Shaping a Minibinder for a Fish mRNA Capping Enzyme

A phenylalanine on a β-strand of the target sits among several side chains of the starting binder. The target is an mRNA capping enzyme adenylation domain-containing protein from teleost fish, possibly a single domain of it. The 75-residue minibinder lays a helix against its hydrophobic surface and pairs its third strand with the one bearing that phenylalanine.

Target sequence: MLINGKNEVHMIDRDNSVFHIANLEFPFRKDLRVHLANTLLDGEMIIDKVNGQPVPRYLIYDIIKFNGQPVGQCDFNIRLLCIEKEIISPRMEKMKTGQIDKTKEPFSVRNKPFFDIHAARKFRDSSKA

Starting binder: QRRVRRVRNRFLRFLLRHLRPTVTLRRSGNRRTFTLTYRDPDGNVITIILTYYPLGGDDFDDDDFDDDDFDDDDD

Co-folded model of the target and the binder:
């Protein structure tokens, strides 16, 4: 997914097809009125089941560029933190305040869970504690 | 059926197959705008608006969606 500014959000699939995605915004953490630009995400569309109903979600599993900064060379844990802190959390903040209306978005945007990396693995191995 | 056969793009085909939305296609030059409408679990009407950009003449050219009979059919 390429984020190049407000109303400049594009999905690039493996066929090199480019789709402009309407009504999907990515606020900047330091000023939620500012939209991200020059940001390149790697992720996948999935279908989740909620009460037996299909719900589309975009799962972000990597970040290559953030706001003009090439971050793909960073350690993987740093890239995951960047996704959570700079992509996911600002959107959630605007949703909590009603500035992003979930019913107007095409799909939800989430970070992919990596159980081998997250604290949930530590709790699963809690027998050592 | 024949609409699904003519939609070769994996991203769009994935959405059509699993969401089974109502689909409207609009054309503007070589651009194709797909409006997909479906209901979420809470009963809200959700709209996905996608504009396809054919790159370098590699195209969506066998997609004739001027009919409303788009094969996103039935549960």
């Amino acid at each position: 997914m390429l984020i190049n500014g407000k109303n400049e959000v594009h999905m690039i699939d493996r066929d090199n097809s480019v789709f402009h995605i309407a009504n999907l915004e990515f606020p900047f953490r330091k000023d939620l009125r500012v939209h991200l630009a020059n940001t390149l995400l790697d992720g996948e569309m999935i279908i989740d089941k909620v009460n037996g109903q299909p719900v589309p979600r975009y799962l972000i599993y990597d970040i290559i560029k953030f706001n003009g900064q090439p971050v793909g060379q960073c350690d993987f844990n740093i890239r995951l933190l960047c996704i959570e802190k700079e992509i996911i959390s600002p959107r959630m903040e605007k949703m909590k305040t009603g500035q992003i209306d979930k019913t107007k978005e095409p799909f939800s945007v989430r970070n992919k869970p990596f159980f081998d990396i997250h604290a949930a693995r530590k709790f699963r191995d809690s027998s050592k504690a | 059926q024949r609409r699904v056969r003519r939609v070769r793009n994996r991203f769009l085909r994935f959405l059509l197959r699993h969401l089974r939305p109502t689909v409207t296609l609009r054309r503007s030059g070589n651009r194709r705008t797909f409006t997909l409408t479906y209901r979420d679990p809470d009963g809200n009407v959700i709209t996905i608006i996608l504009t396809y950009y054919p790159l370098g003449g590699d195209d969506f050219d066998d997609d004739d969606f001027d009919d409303d009979d788009f094969d996103d059919d039935d549960d």

All structures here, and all verdicts on whether a swap strengthens, weakens or maintains binding, are computed rather than measured. Swaps always refer to the binder, and each variant is built on and compared with the baseline, the best design so far.

1. F11Y+L19F+I48N brings a large predicted loss. In the starting baseline, binder Phe11 rests against target Met11, Phe19 and Met45, binder Leu19 against target Ile47, Pro54 and Pro56, and binder Ile48 against target Pro106. The variant cannot be placed reliably. Added polarity or bulk may upset these hydrophobic contacts, but no single swap can be blamed.

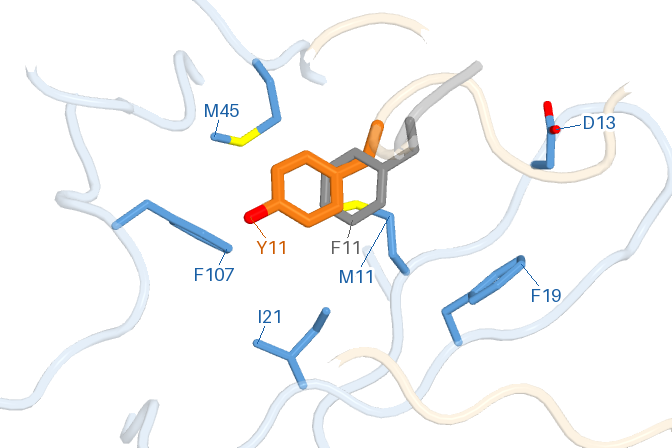
F11Y near target Met11, Phe19 and Met45, with the old side chain gray, the new one orange and target residues blue. The close-ups each come from a single predicted structure, whose polar contacts are dashed; some don't hold up in repeat predictions, and the text doesn't count them.

2. With L19M+I46A+L55I, predicted affinity falls. Alanine shortens binder Ile46, which lay against target Thr103 and Pro106, while the other swaps reshape leucines that touched target Ile47 and Val18. Lost packing is plausible, though there is no dependable pose to confirm it.

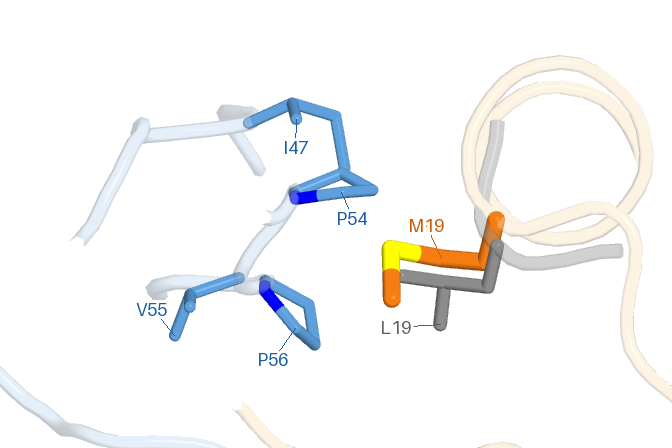
L19M beside target Ile47, Pro54, Val55 and Pro56.

3. L15F+L19W makes the modelled interface deteriorate sharply. Binder Leu15 only grazed target Met45, whereas binder Leu19 was well seated against target Ile47, Pro54 and Pro56. Two aromatic rings may crowd this helix face, but their positions are uncertain.

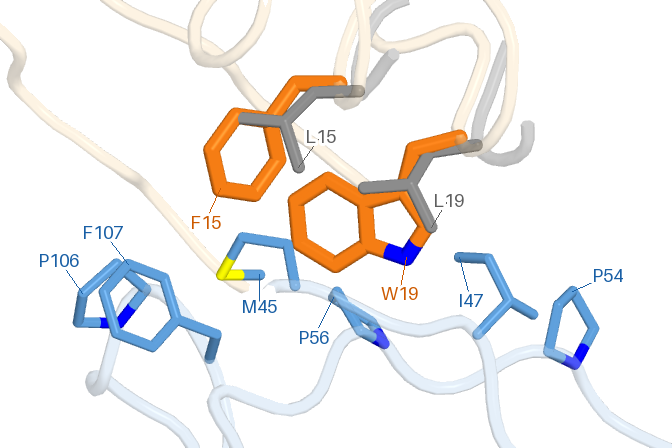
L15F and L19W with target Met45, Ile47, Pro54 and Pro56.

4. N9P+I46R+L55R yields a predicted gain and becomes the baseline. Binder Arg46 keeps the contact with target Thr103 and adds hydrogen bonds to the backbone of target Lys102 and Glu105, a task suited to its long reach and guanidinium group. Binder Tyr38 also gains a bond to the backbone of target Pro106. Binder Pro9 gives up asparagine's hydrogen bonds to target Asp13 and Ser17 but sits against Ser17 and Phe19, while binder position 55 loses its hold on target Val18. The new arginine bonds are a plausible contributor, though their effect is not isolated.

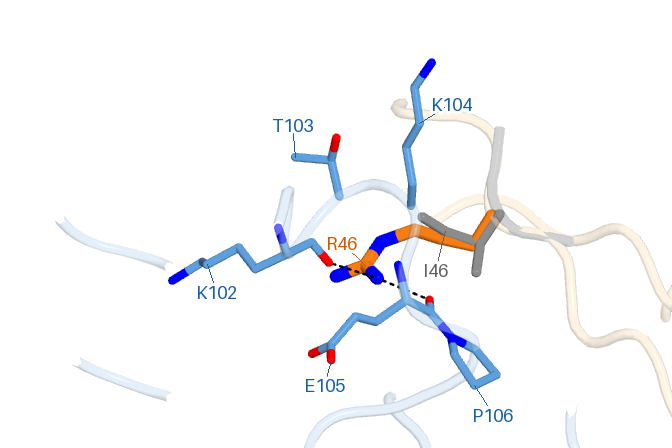
I46R alongside the target segment from Lys102 to Pro106.

5. F11Y+Y38R lowers predicted affinity. Binder Tyr11 retains phenylalanine's contacts but brings a hydroxyl into largely nonpolar surroundings. Binder Arg38 still touches target Pro56 but lacks tyrosine's bond to the Pro106 backbone, and binder Pro41 loses target Val55. Either swap could be costly, and new contacts between binder Arg10 and target Asp13 do not compensate.

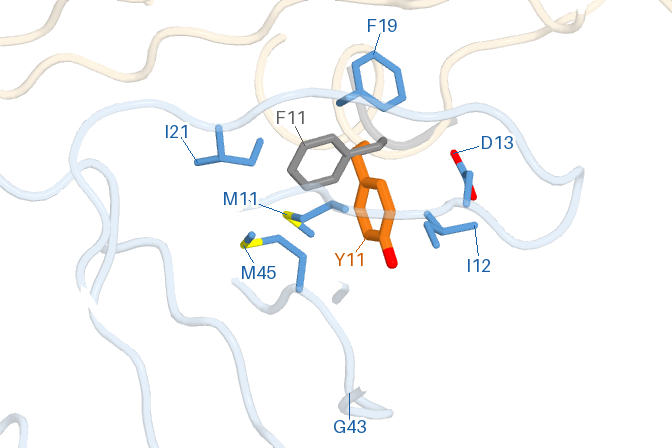
F11Y among target Met11, Asp13, Phe19 and Met45.

6. For L19Y+Y53N, the predicted loss is large. Binder Tyr53 touched target His10 and paired through its backbone with target Val18. Asparagine is less suited to a strand, and tyrosine again puts a ring in place of binder Leu19. Without a reliable pose, both explanations remain inferences.

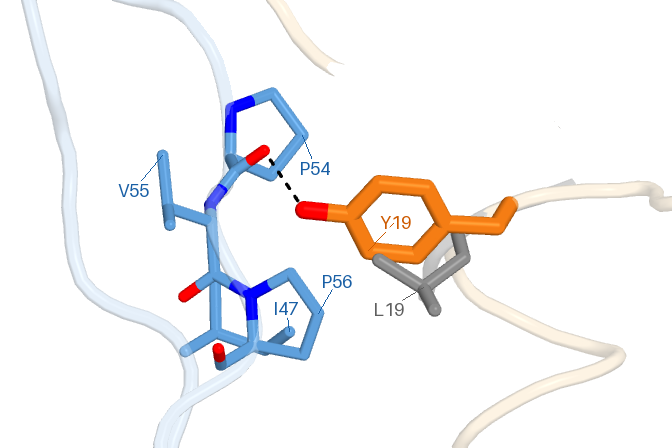
L19Y next to target Ile47, Pro54, Val55 and Pro56.

7. R10N+F11M+F14N leaves predicted affinity about level, so the baseline stays. Methionine at binder position 11 preserves the hydrophobic contacts. Binder Asn10 loses a backbone bond to target Asp15, and binder Asn14 gives up most of phenylalanine's packing on target Met45, Ile46 and Ile47. New backbone bonds from binder Arg39 and Asp40 to target Gln53 may offset these losses.

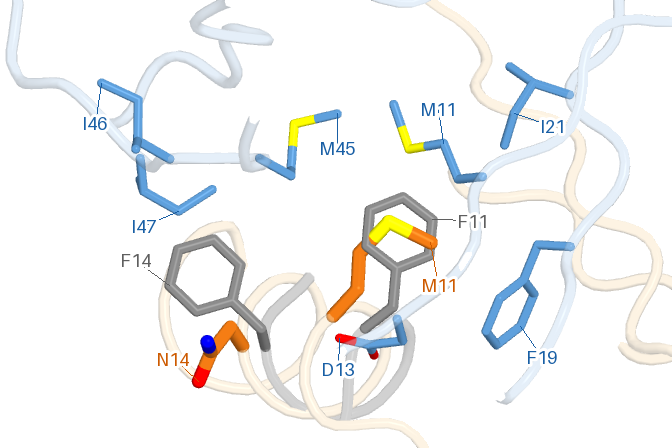
F11M and F14N with target Met11, Phe19, Met45, Ile46 and Ile47.

8. With F11L+I48M+G56P, the modelled interface improves, and all three swaps are carried forward. Binder Leu11 still meets target Met11, Phe19 and Met45, so a ring seems unnecessary there. Binder Met48 reaches beyond target Pro106 to Pro56 and Phe107, suggesting that a longer, flexible side chain fills this nonpolar patch better. The binder's own Pro56 makes no lasting contact. The swaps' separate contributions are unknown.

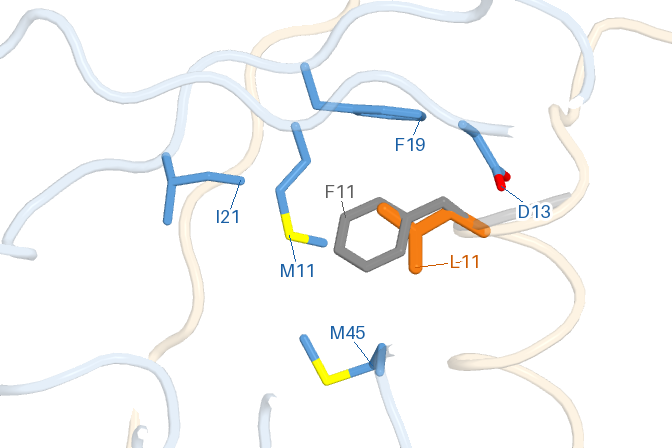
F11L facing target Met11, Phe19, Ile21 and Met45.

9. L15M+V45L gives a predicted loss. Binder Met15 now packs against target Met45, which leucine only brushed, while binder Leu45 loses valine's faint contact with target Thr103. These small changes do not explain the result.

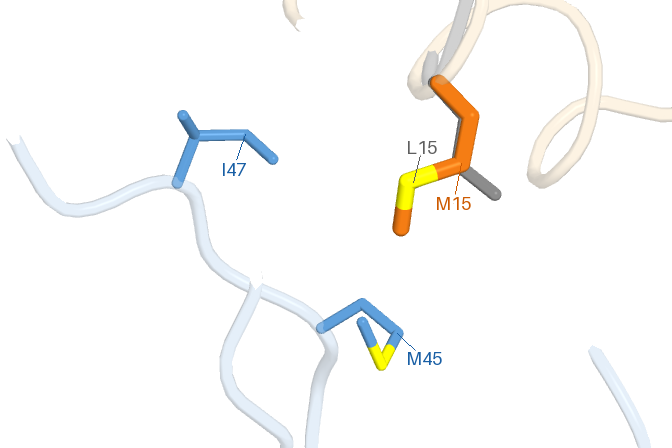
L15M near target Met45 and Ile47.

10. After P9Y+R46K, the modelled interface deteriorates. Binder Lys46 still bonds to the backbone of target Lys102 and Glu105, but loses the bond and packing that arginine makes with Thr103 in the baseline. Binder Tyr9 keeps target Phe19 but loses Ser17. Lysine's smaller head may be an incomplete substitute despite its equal charge, although P9Y could also be responsible.

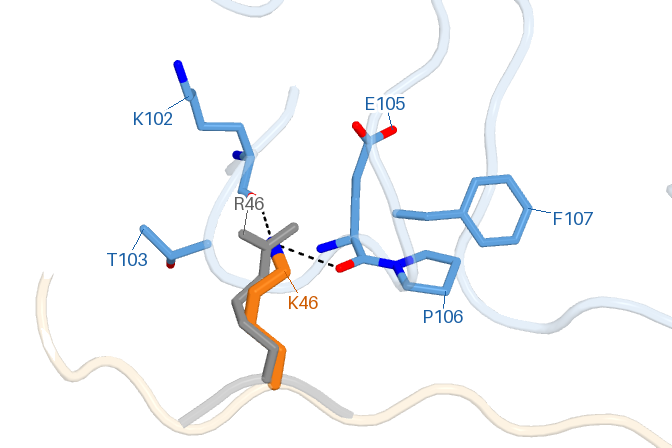
R46K beside target Lys102, Thr103 and Glu105.

11. L11A+L19Q+I49P makes predicted affinity fall steeply. No trustworthy pose emerges, and each swap has a possible cost. Alanine shrinks the side chain facing target Met11, Phe19 and Met45, and glutamine brings polarity toward target Pro54 and Pro56. Proline removes the amide hydrogen at binder position 49, whose backbone paired with target Ala22.

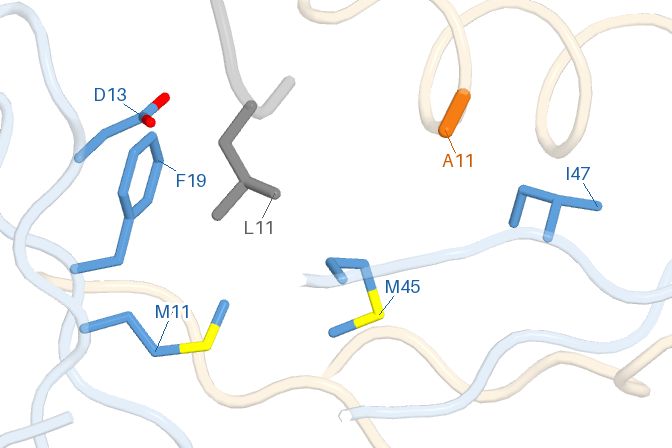
L11A, laid onto the earlier design's pose, near target Met11, Phe19 and Met45.

12. With T47Y+P54M, predicted affinity rises, and the variant becomes the baseline. Binder Tyr47 only skims target Glu105 and Pro106, as threonine did, and binder position 54 has no stable contact before or after. The contacts do not account for the gain.

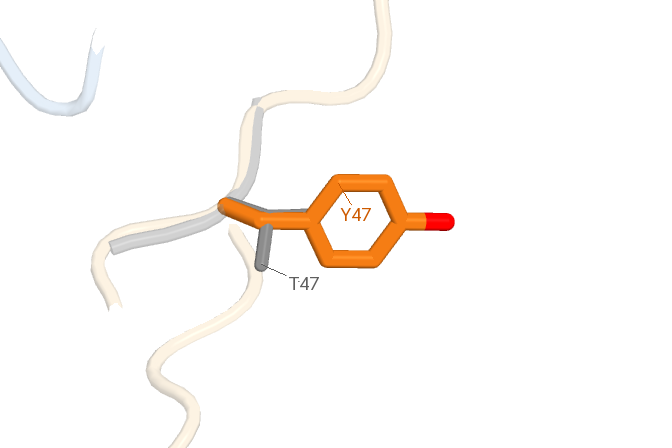
T47Y, with no target residue close enough to be drawn.

13. P41W+I49S+Y53W produces a large predicted loss. Binder Pro41 nestled against target Val50 and Val55, while binder Ile49 and Tyr53 paired with the target strand. Tryptophan's bulk or serine's weaker strand preference could disturb these arrangements, but the variant's placement is too uncertain to tell.

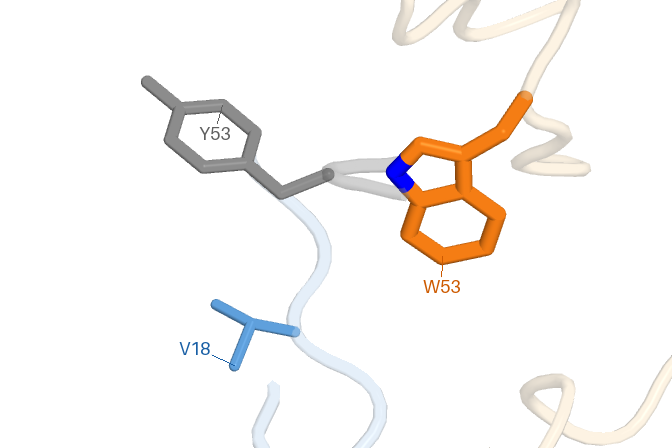
Y53W, superimposed on the earlier design's pose, beside target Val18.

14. H18N+N30S+T33I makes little difference to predicted affinity and is not kept. Binder Asn18 touches target Ile47 as histidine did, and binder positions 30 and 33 have no persistent contacts, consistent with a neutral result.

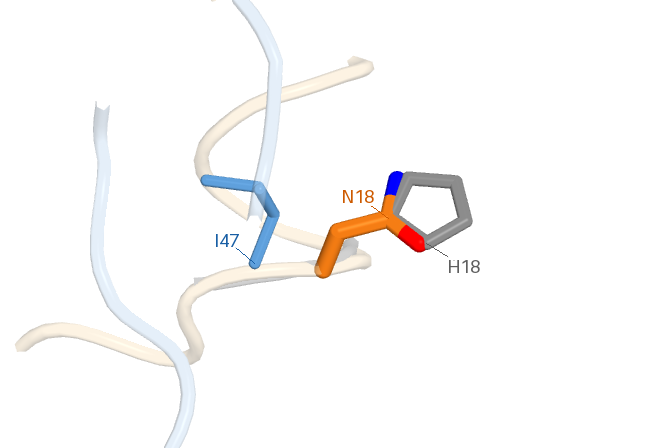
H18N next to target Ile47.

15. With H18N+R46I+M48I, the modelled interface deteriorates greatly. Since H18N was tolerated in the previous variant, suspicion falls on the strand swaps, though no reliable pose is available. The side chain of binder Ile46 cannot form arginine's hydrogen bonds, and binder Ile48 previously reached target Pro106 without reaching Pro56 or Phe107.

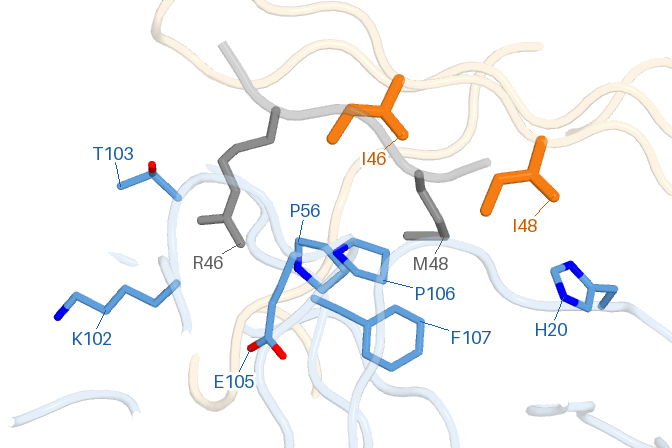
R46I and M48I, laid onto the earlier design's pose, with target Pro56, Lys102, Thr103, Glu105, Pro106 and Phe107.

16. H18N+R55K+D72V leaves predicted affinity essentially unchanged, and the baseline stands. Binder Asn18 again meets target Ile47, binder Lys55 preserves the bond that arginine now makes to the backbone of target Asp15, and binder position 72 forms no regular contact.

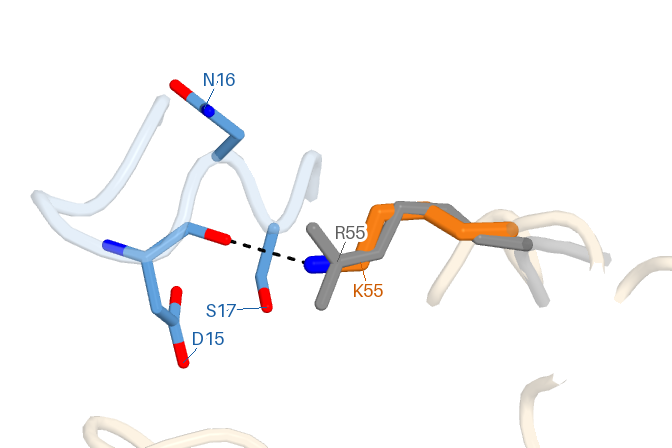
R55K near target Asp15, Asn16 and Ser17.

The best design overall is variant 12, which carries N9P+F11L+I46R+T47Y+I48M+P54M+L55R+G56P. Its interface is modelled with confidence, and its predicted gain over the start is large.

Final binder: QRRVRRVRPRLLRFLLRHLRPTVTLRRSGNRRTFTLTYRDPDGNVRYMILTYYMRPGDDFDDDDFDDDDFDDDDD

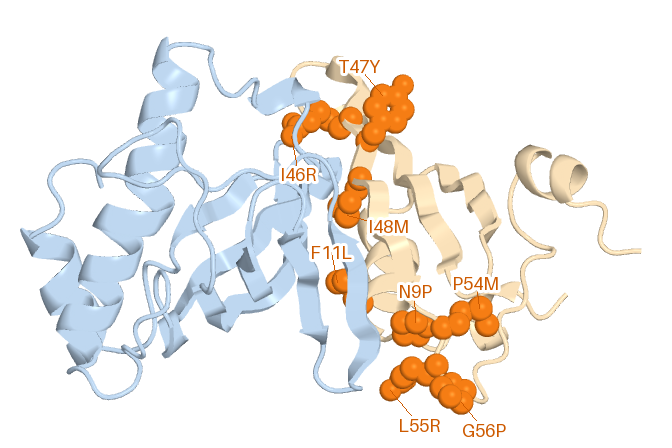
The final complex, with the target pale blue, the binder pale orange and side chains that differ from the start shown as orange spheres.

On the binder helix, the predictions favor medium-sized hydrophobic side chains: leucine at position 11 for target Met11, Phe19 and Met45, and leucine at 19 for target Ile47, Pro54 and Pro56. Every variant replacing binder Leu19 fares worse, always alongside other swaps. On the third strand, they favor arginine at 46 for the target backbone around Lys102 to Glu105, methionine at 48 for target Pro56, Pro106 and Phe107, and strand-compatible residues at 49, 51 and 53 to pair with target Ala22, His20 and Val18.

Binder Pro9, Tyr38 and Pro41 appear worth retaining, as does the unexplained pair Tyr47 and Met54, while position 18 tolerates asparagine and 55 accepts lysine. The combined swaps argue against aromatic or polar residues at binder position 19, tyrosine or alanine at 11, shorter side chains at 46 and 48, and anything likely to interrupt the strand pairing.